# Antibody substitutions against Lactobacillus ribosomal protein L7

An isoleucine on a strand, offering both its side chain and its backbone to a partner, marks this site on 50S ribosomal protein L7 from Lactobacillus. The binder is an antibody Fv. Nothing here is measured: every structure and outcome is a computed prediction.

Target sequence: MHNRKKIINFLGLIQRAGKIVSGTDLVVSSIKTGKVKLVIIASDLSKATRQEIEALAQKKGLPIIDEFSELEISQAIGKTRKVLAVSDLGFSKAIQKKLNEGV

Starting antibody: VH: EVQLLESGGRLVQPGGSLTLSCAASGFDFGNQSLSWLRQAPGKGLEWVSGIINFLDSTYYAASVKGRFTISRDNSKNTLYLQMNSLTADDTAVYYCAKLSLFARDAGNLDYWGQGTLVTVSS VL: DIQMTQSPSTLSASVGDRVNITCRASQSIGKNLAWYQQKPGKAPKFLMYKASRLATGVPSRFSGSGSGTEFTLTISSLQPDDFATYYCQHSGFKRITFGQGTKVEIK

This is the structural model for those sequences.
């Protein structure tokens, strides 16, 4: 990925802006209440947990990012986490744009 | 539950115009990318046009560029396709579809409507 | 523009058969390939993405492989529900192209 460090740093900014929901249970409940604009799952997440979150995000039509490890996600937000959600549409679009910038 | 419902397909004379609508529900419409696709009777799938939400941009297949316009109204959760200068080659079932939940793999079409038939015939 | 070419165009098979459908891209697309299943009179159904990942609810008898320019969809043991037309798709978001389809028919 061309912009991995840039995206990881941007996640830290989103966290400091108060627009990250983190932790599997809280993210799942936030998806169900309609407050989530983007879901981030660790690339090394267990198959069972991954399938549950993907099914729920698919049902709600939410974008997913799944190419960062738990370690990378945890370093970005300063907490040990495998699952994040972005609650702000502007930040959701910005991270998707950065992810899709060319090399 | 994600739902997409196309409407507006009908018989139109060559050279005519038509607007298709796609009513969406069950997902965050303002946060998703969307496409129109078509399938001529007995033929394969053809992508027509798309809105890529995170780029705030629209794209068109060469066969329709300049004649078709994709748009949406986020307040109504509705996607539109304005079709002008129609020819017999535009006869098809038109589908709207939602692009995939995987941001890196944008362009996957994970939910589709039932389709609406447009017939262009003299 | 990226051209997607499927083979075969039509495939006759019996329940229980192993079925392989090939998709070739005119230039490298990495793993940006999706598969769709379509039955007569129905909209296409999202089947597989990233060349090898199953969509939600798709049976495990479906599998996919490949990267770059050559991709394969495999049905390990064909079931009655699997007689359909299958499309591969380059999943670039600015321009989307489909293969011409592979019809899997009962023999």
């Amino acid at each position: 990925m061309h912009n991995r460090k840039k995206i990881i740093n941007f996640l830290g900014l989103i966290q400091r802006a108060g627009k990250i929901v983190s932790g599997t249970d809280l993210v799942v409940s936030s998806i169900k209440t309609g407050k989530v604009k983007l879901v981030i799952i660790a690339s090394d997440l267990s198959k069972a947990t991954r399938q549950e979150i993907e099914a729920l995000a698919q049902k709600k039509g939410l974008p997913i990012i799944d190419e960062f490890s738990e370690l990378e996600i945890s370093q970005a937000i300063g907490k040990t986490r495998k699952v994040l959600a972005v609650s702000d549409l502007g930040f959701s679009k910005a991270i998707q744009k950065k992810l899709n910038e060319g090399v | 539950e994600v739902q997409l419902l196309e409407s507006g397909g009908r018989l139109v004379q060559p050279g005519g115009s038509l607007t298709l609508s796609c009513a969406a529900s069950g997902f965050d419409f303002g946060n998703q990318s969307l496409s129109w696709l078509r399938q001529a009777p007995g033929k394969g799938l053809e992508w027509v046009s798309g809105i890529i939400n995170f780029l705030d941009s629209t794209y068109y297949a060469a066969s329709v560029k300049g004649r078709f316009t994709i748009s949406r109204d986020n307040s109504k959760n509705t996607l539109y396709l304005q079709m002008n200068s129609l020819t017999a080659d535009d006869t098809a079932v038109y589908y709207c579809a939602k692009l995939s939940l995987f941001a890196r793999d944008a362009g996957n079409l994970d939910y589709w409507g039932q389709g609406t038939l447009v017939t262009v015939s003299s | 523009d990226i051209q997607m070419t499927q083979s075969p165009s039509t495939l006759s098979a019996s329940v229980g058969d192993r079925v392989n459908i090939t998709c070739r891209a005119s230039q490298s697309i990495g793993k940006n390939l999706a598969w769709y299943q379509q039955k007569p009179g129905k909209a296409p159904k999202f089947l597989m993405y990233k060349a090898s990942r199953l969509a939600t609810g798709v049976p495990s008898r479906f599998s996919g492989s490949g990267s770059g320019t050559e991709f394969t969809l495999t049905i390990s043991s064909l079931q009655p529900d699997d007689f359909a037309t299958y499309y591969c798709q380059h999943s670039g978001f600015k321009r989307i192209t489909f293969g011409q389809g592979t019809k899997v028919e009962i023999k």

Numbering is sequential along each chain, rather than by an antibody scheme. Antibody residues are labelled heavy or light, and unlabelled residues are the target's. That isoleucine, Ile64, forms backbone hydrogen bonds with heavy Leu101 and heavy Ala103 in CDR-H3. Each candidate is compared with the parent sequence, the best design so far.

Candidate 1. Heavy Asn53, which grazes Lys93, changes to Ala; heavy Phe102, against Glu54, Ile64 and Asp66, to Tyr; and light Phe93, against Asn100, to Ser. The set is predicted to be deleterious and is dropped. The tyrosine adds a hydrogen bond to Glu54, but the serine makes no lasting contact, and contacts with Gly61 and Gln58 disappear elsewhere. These losses may outweigh the gain.

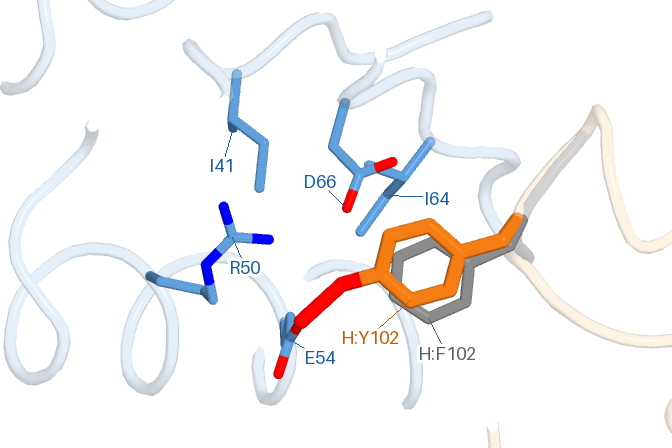
Heavy Phe102 to Tyr near Glu54, Ile64 and Asp66, with the old side chain gray, the new orange and target residues blue. In every panel, a dashed line is a polar contact in that particular model; a bond that most other predictions lack is treated as absent in the text.

Candidate 2. Heavy Leu101 to Val and heavy Ala103 to Val alter both backbone partners of Ile64. The leucine also rests on Gln58 and Ile64, while the alanine's backbone bonds to Asn100. Predicted to be beneficial, the pair enters the parent sequence. Both Ile64 bonds survive, heavy Val101 adds Gly61 and Leu62, and heavy Val103 meets Ile65, Gln96 and Leu99. Beta-branched valine favors an extended backbone, which plausibly suits this pairing while adding packing.

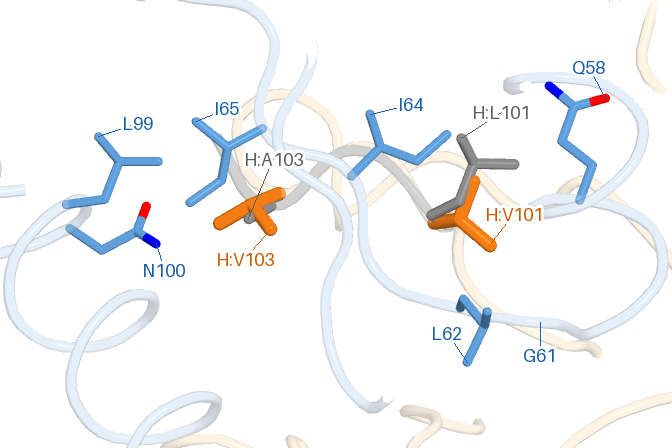
Heavy Leu101 to Val and heavy Ala103 to Val around Leu62, Ile64 and Ile65.

Candidate 3. Heavy Gly26 to Ser, at the fringe by Lys59, accompanies heavy Phe54 to Asp and heavy Val101 to Leu. The phenylalanine covers Gln96, Lys97 and Asn100, and the valine lies along Gly61 and Leu62. The predicted effect is deleterious, so the parent sequence stays. Aspartate only brushes Lys93 and Lys97 despite its complementary charge, and leucine leaves Gly61 and Leu62. Lost packing at either position could be responsible.

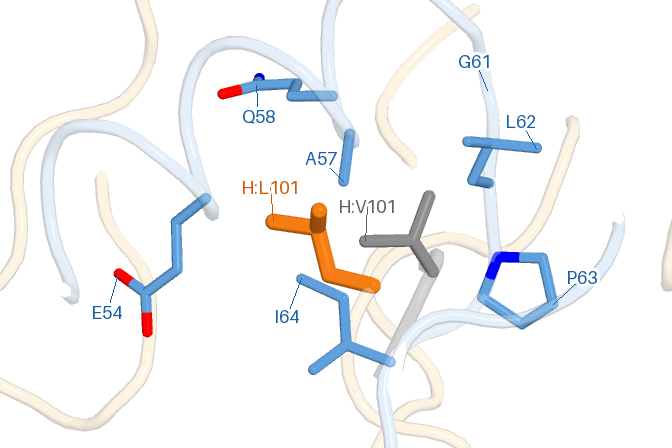
Heavy Val101 to Leu beside Gln58, Gly61, Leu62 and Ile64.

Candidate 4. Heavy Asn31, bonded to the Lys37 backbone, changes to Lys, and heavy Phe54, on Gln96, Lys97 and Asn100, to Tyr. This is predicted to be deleterious and is set aside. The tyrosine hydrogen-bonds to Asn100 but leaves Lys97, while the lysine loses the backbone bond and sits close to Lys37. Repulsion between those positive charges is a plausible cost.

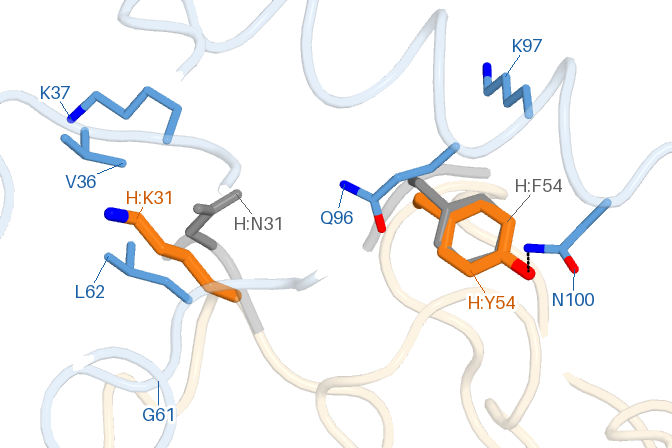
Heavy Asn31 to Lys and heavy Phe54 to Tyr, with Lys37, Gln96 and Asn100.

Candidate 5. Heavy Phe54 to Tyr now comes with heavy Phe102 to Tyr and heavy Ala106 to Leu. The two rings lie on the Gln96 helix and Ile64 respectively; the alanine has no stable partner. All three are kept, as the combination is predicted to be beneficial. Heavy Tyr54 adds Lys93 packing and an Asn100 hydrogen bond, while the other two positions change no contacts. A ring with a hydroxyl may suit this polar helix face, though no substitution is isolated.

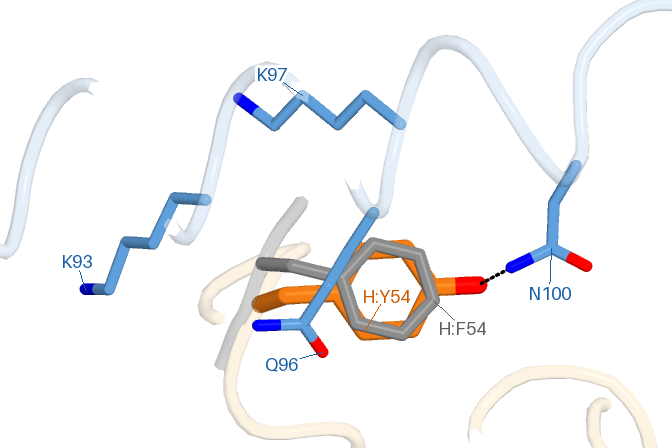
Heavy Phe54 to Tyr beside Lys93, Gln96, Lys97 and Asn100.

Candidate 6. Heavy Gln32, bonded to the Gly61 backbone, changes to Tyr, and heavy Tyr102, on Glu54, Ile64 and Asp66, returns to Phe. The prediction is strongly deleterious, and neither is retained. Heavy Tyr32 bonds to the Gly61 and Leu62 backbones, while heavy Phe102 loses Asp66. These contacts do not explain so large a drop.

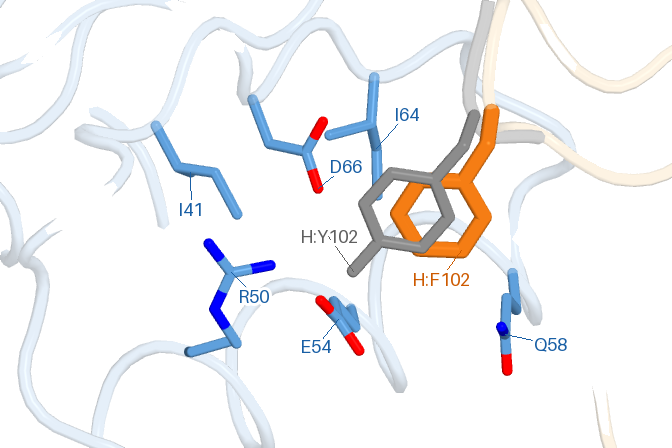
Heavy Tyr102 to Phe near Glu54, Ile64 and Asp66.

Candidate 7. Heavy Lys98 to Tyr replaces a residue that skims Gln58. Heavy Arg104 to Val replaces one that forms a salt bridge with Glu67 and bonds to the Leu99 backbone. Together they are predicted to be strongly deleterious and are discarded. The tyrosine bonds to the Gln58 backbone; the valine keeps the packing without either polar link, and light Lys50 takes up Glu67. Losing those links or accommodating the new ring might be costly.

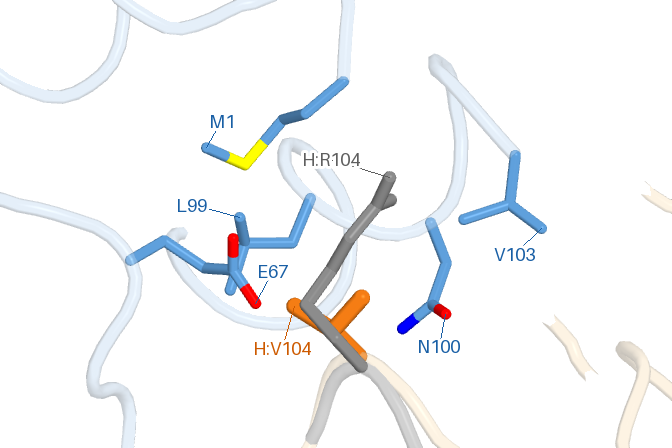
Heavy Arg104 to Val beside Glu67 and Leu99.

Candidate 8. Heavy Gly26, grazing Gln58 and Lys59, changes to Arg; heavy Tyr54, spanning Lys93 to Asn100, to Asn; and heavy Arg104, on Glu67 and Leu99, to Gly. The result is predicted to be neutral, leaving the parent sequence unchanged. Asparagine holds only Gln96 and glycine gives up the salt bridge, but heavy Phe27 and heavy Asp28 engage Lys59, and heavy Tyr102 bonds to Arg50. Such gains may offset the losses, so the Glu67 bridge appears dispensable here.

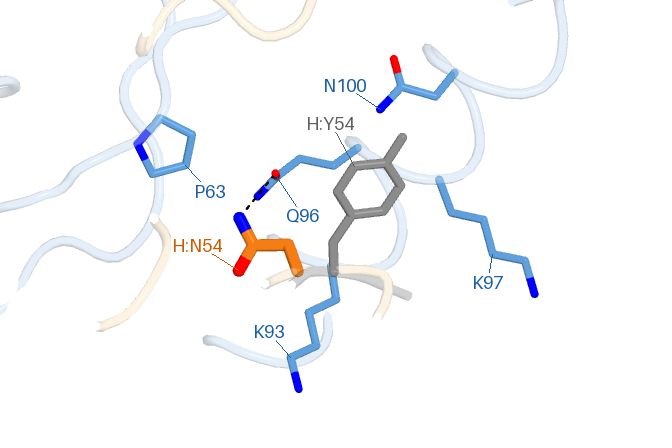
Heavy Tyr54 to Asn near Lys93, Gln96 and Asn100.

Candidate 9. Heavy Asp56, salt-bridged to Lys93, changes to Gly, and heavy Ser100, which has no lasting contact, to Leu. This pair is predicted to be beneficial and carries forward. The bridge disappears, the leucine settles against Gln58, and heavy Asn53 gains Pro63 and Gln96 as heavy Tyr54 stops packing against Gln96 and Lys97. The new packing, or a more flexible CDR-H2, may be worth more than the charge pair.

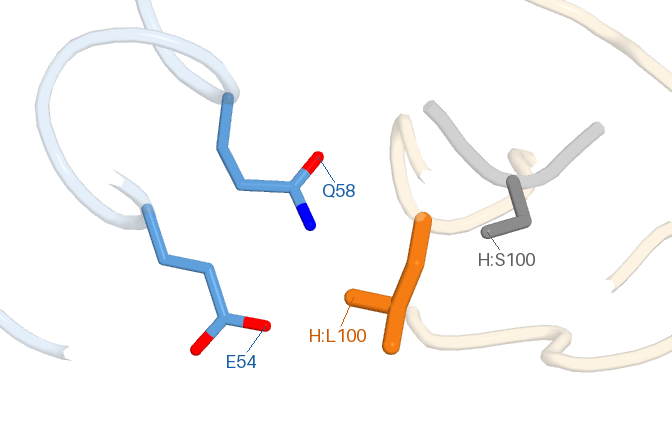
Heavy Ser100 to Leu beside Glu54 and Gln58.

Candidate 10. Heavy Gly56 to Asp, heavy Leu100 to Ser and heavy Val101 to Leu restore three starting residues. The glycine has no stable partner, the leucine touches Gln58, and the valine nestles among Ala57, Gln58, Gly61, Leu62 and Ile64. Reversion is predicted to be deleterious and is not adopted. The antibody shifts and regains the Lys93 bridge, but heavy Ser100 loses Gln58 and heavy Leu101 loses Leu62, again suggesting that close fit outweighs that bridge.

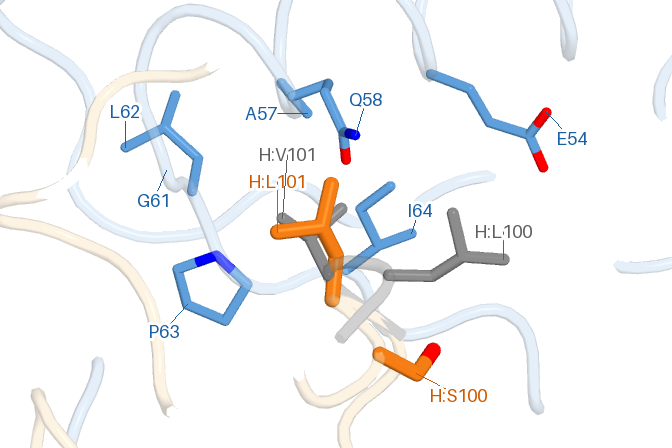
Heavy Leu100 to Ser and heavy Val101 to Leu near Gln58, Leu62 and Ile64.

Candidate 11. Heavy Asn31, now only brushing Gly61, changes to Lys alone. The substitution is predicted to be beneficial and joins the parent sequence. The lysine lies against Gly61, without the close approach to Lys37 seen in candidate 4. It also has no Lys37 hydrogen bond to forfeit, so its value probably depends on how the loop sits.

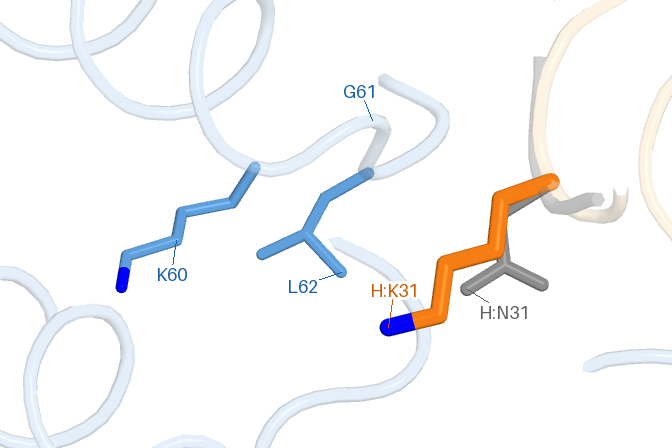
Heavy Asn31 to Lys beside Lys60, Gly61 and Leu62.

Candidate 12. Heavy Val101, in its niche between Ala57 and Ile64, changes to Leu, and light Phe93, on Asn100 and target Val103, to Ser. A strongly deleterious prediction rules the pair out. Leucine keeps the Ile64 backbone bond but loses the Gln58 bond and packing against Ala57 and Ile64; serine scarcely reaches target Val103. Loosening two patches at once likely accounts for the drop.

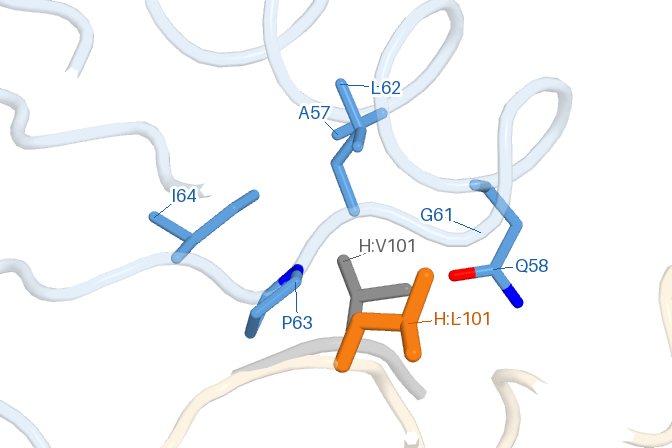
Heavy Val101 to Leu among Ala57, Gln58 and Ile64.

Candidate 13. Light Ala55 to His and light Lys94 to Phe alter two residues with no persistent target contact. They are predicted to be deleterious together, and the parent sequence stands. The histidine finds no partner, the phenylalanine reaches target Val103, and heavy Asn53 loses Pro63. The contacts offer no clear cause.

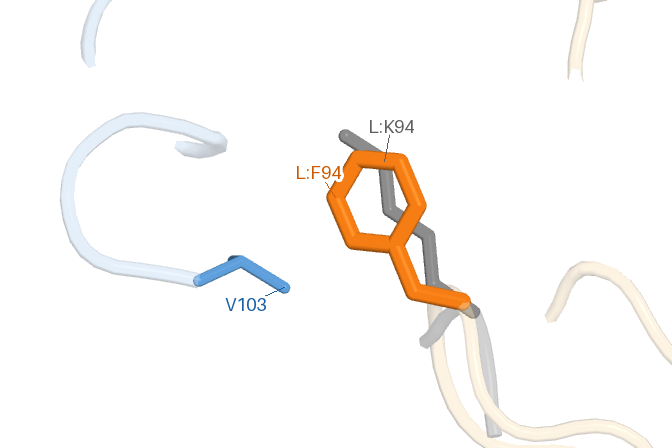
Light Lys94 to Phe beside target Val103.

Candidate 14. Light Lys94 to Phe is paired with heavy Arg104 to Thr. The arginine now touches Glu67, Leu99 and target Val103, and bonds to Asn100 and the Leu99 backbone. Predicted to be deleterious, the candidate is dropped. Threonine trades those bonds for one to Glu67, the phenylalanine meets target Val103, and packing against Pro63, Lys37 and Gln58 is lost elsewhere. Either substitution could contribute.

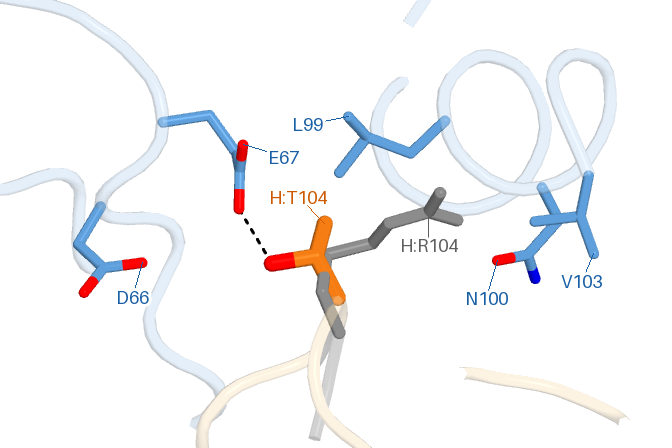
Heavy Arg104 to Thr near Glu67, Leu99 and Asn100.

Candidate 15. Light Lys94, still without a steady partner, changes to Phe alone. This is predicted to be deleterious and is not kept. The ring again rests on target Val103, which does not explain the result. That residue ends the chain and may be too mobile to reward a hydrophobic contact.

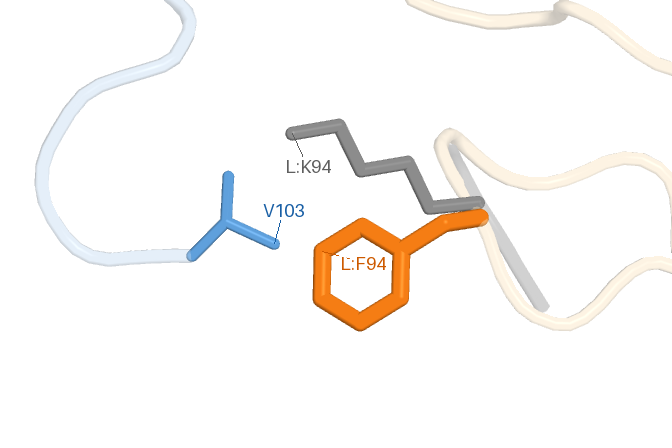
Light Lys94 to Phe, shown with target Val103.

The best design overall is candidate 11, predicted to be far better than the start, with a confidently modelled interface. Its substitutions are all in the heavy chain, which now carries Lys31, Tyr54, Gly56, Leu100, Val101, Tyr102, Val103 and Leu106.

Final antibody: VH: EVQLLESGGRLVQPGGSLTLSCAASGFDFGKQSLSWLRQAPGKGLEWVSGIINYLGSTYYAASVKGRFTISRDNSKNTLYLQMNSLTADDTAVYYCAKLLVYVRDLGNLDYWGQGTLVTVSS VL: DIQMTQSPSTLSASVGDRVNITCRASQSIGKNLAWYQQKPGKAPKFLMYKASRLATGVPSRFSGSGSGTEFTLTISSLQPDDFATYYCQHSGFKRITFGQGTKVEIK

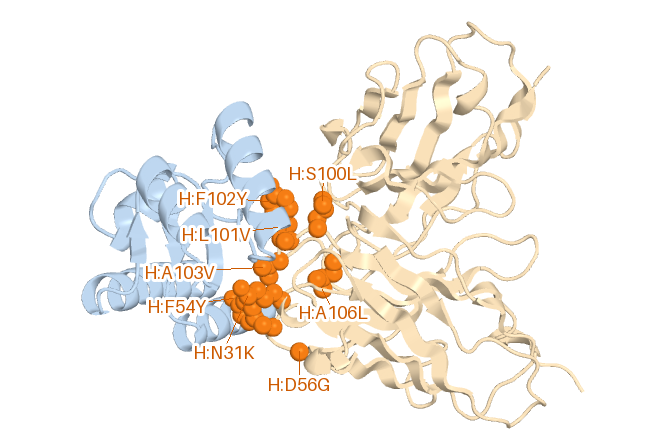
The final complex, with the target pale blue, the antibody pale orange and side chains that differ from the start as orange spheres.

The predictions favor a CDR-H3 that pairs its backbone with Ile64, using compact, beta-branched side chains at heavy 101 and heavy 103. Around this core they favor leucine at heavy 100 against Gln58, tyrosine at heavy 102 by Glu54, tyrosine at heavy 54 among Lys37, Pro63, Leu89 and Lys93, and lysine at heavy 31 provided it stays clear of Lys37. Heavy Arg104 and light Phe93 cover the target's C-terminal end, although one neutral candidate does without the arginine. Most of these preferences are inferred from combined substitutions. The predictions argue against phenylalanine at light 94 and, less directly, against leucine at heavy 101, serine at light 93, and keeping the Lys93 salt bridge at the expense of close packing.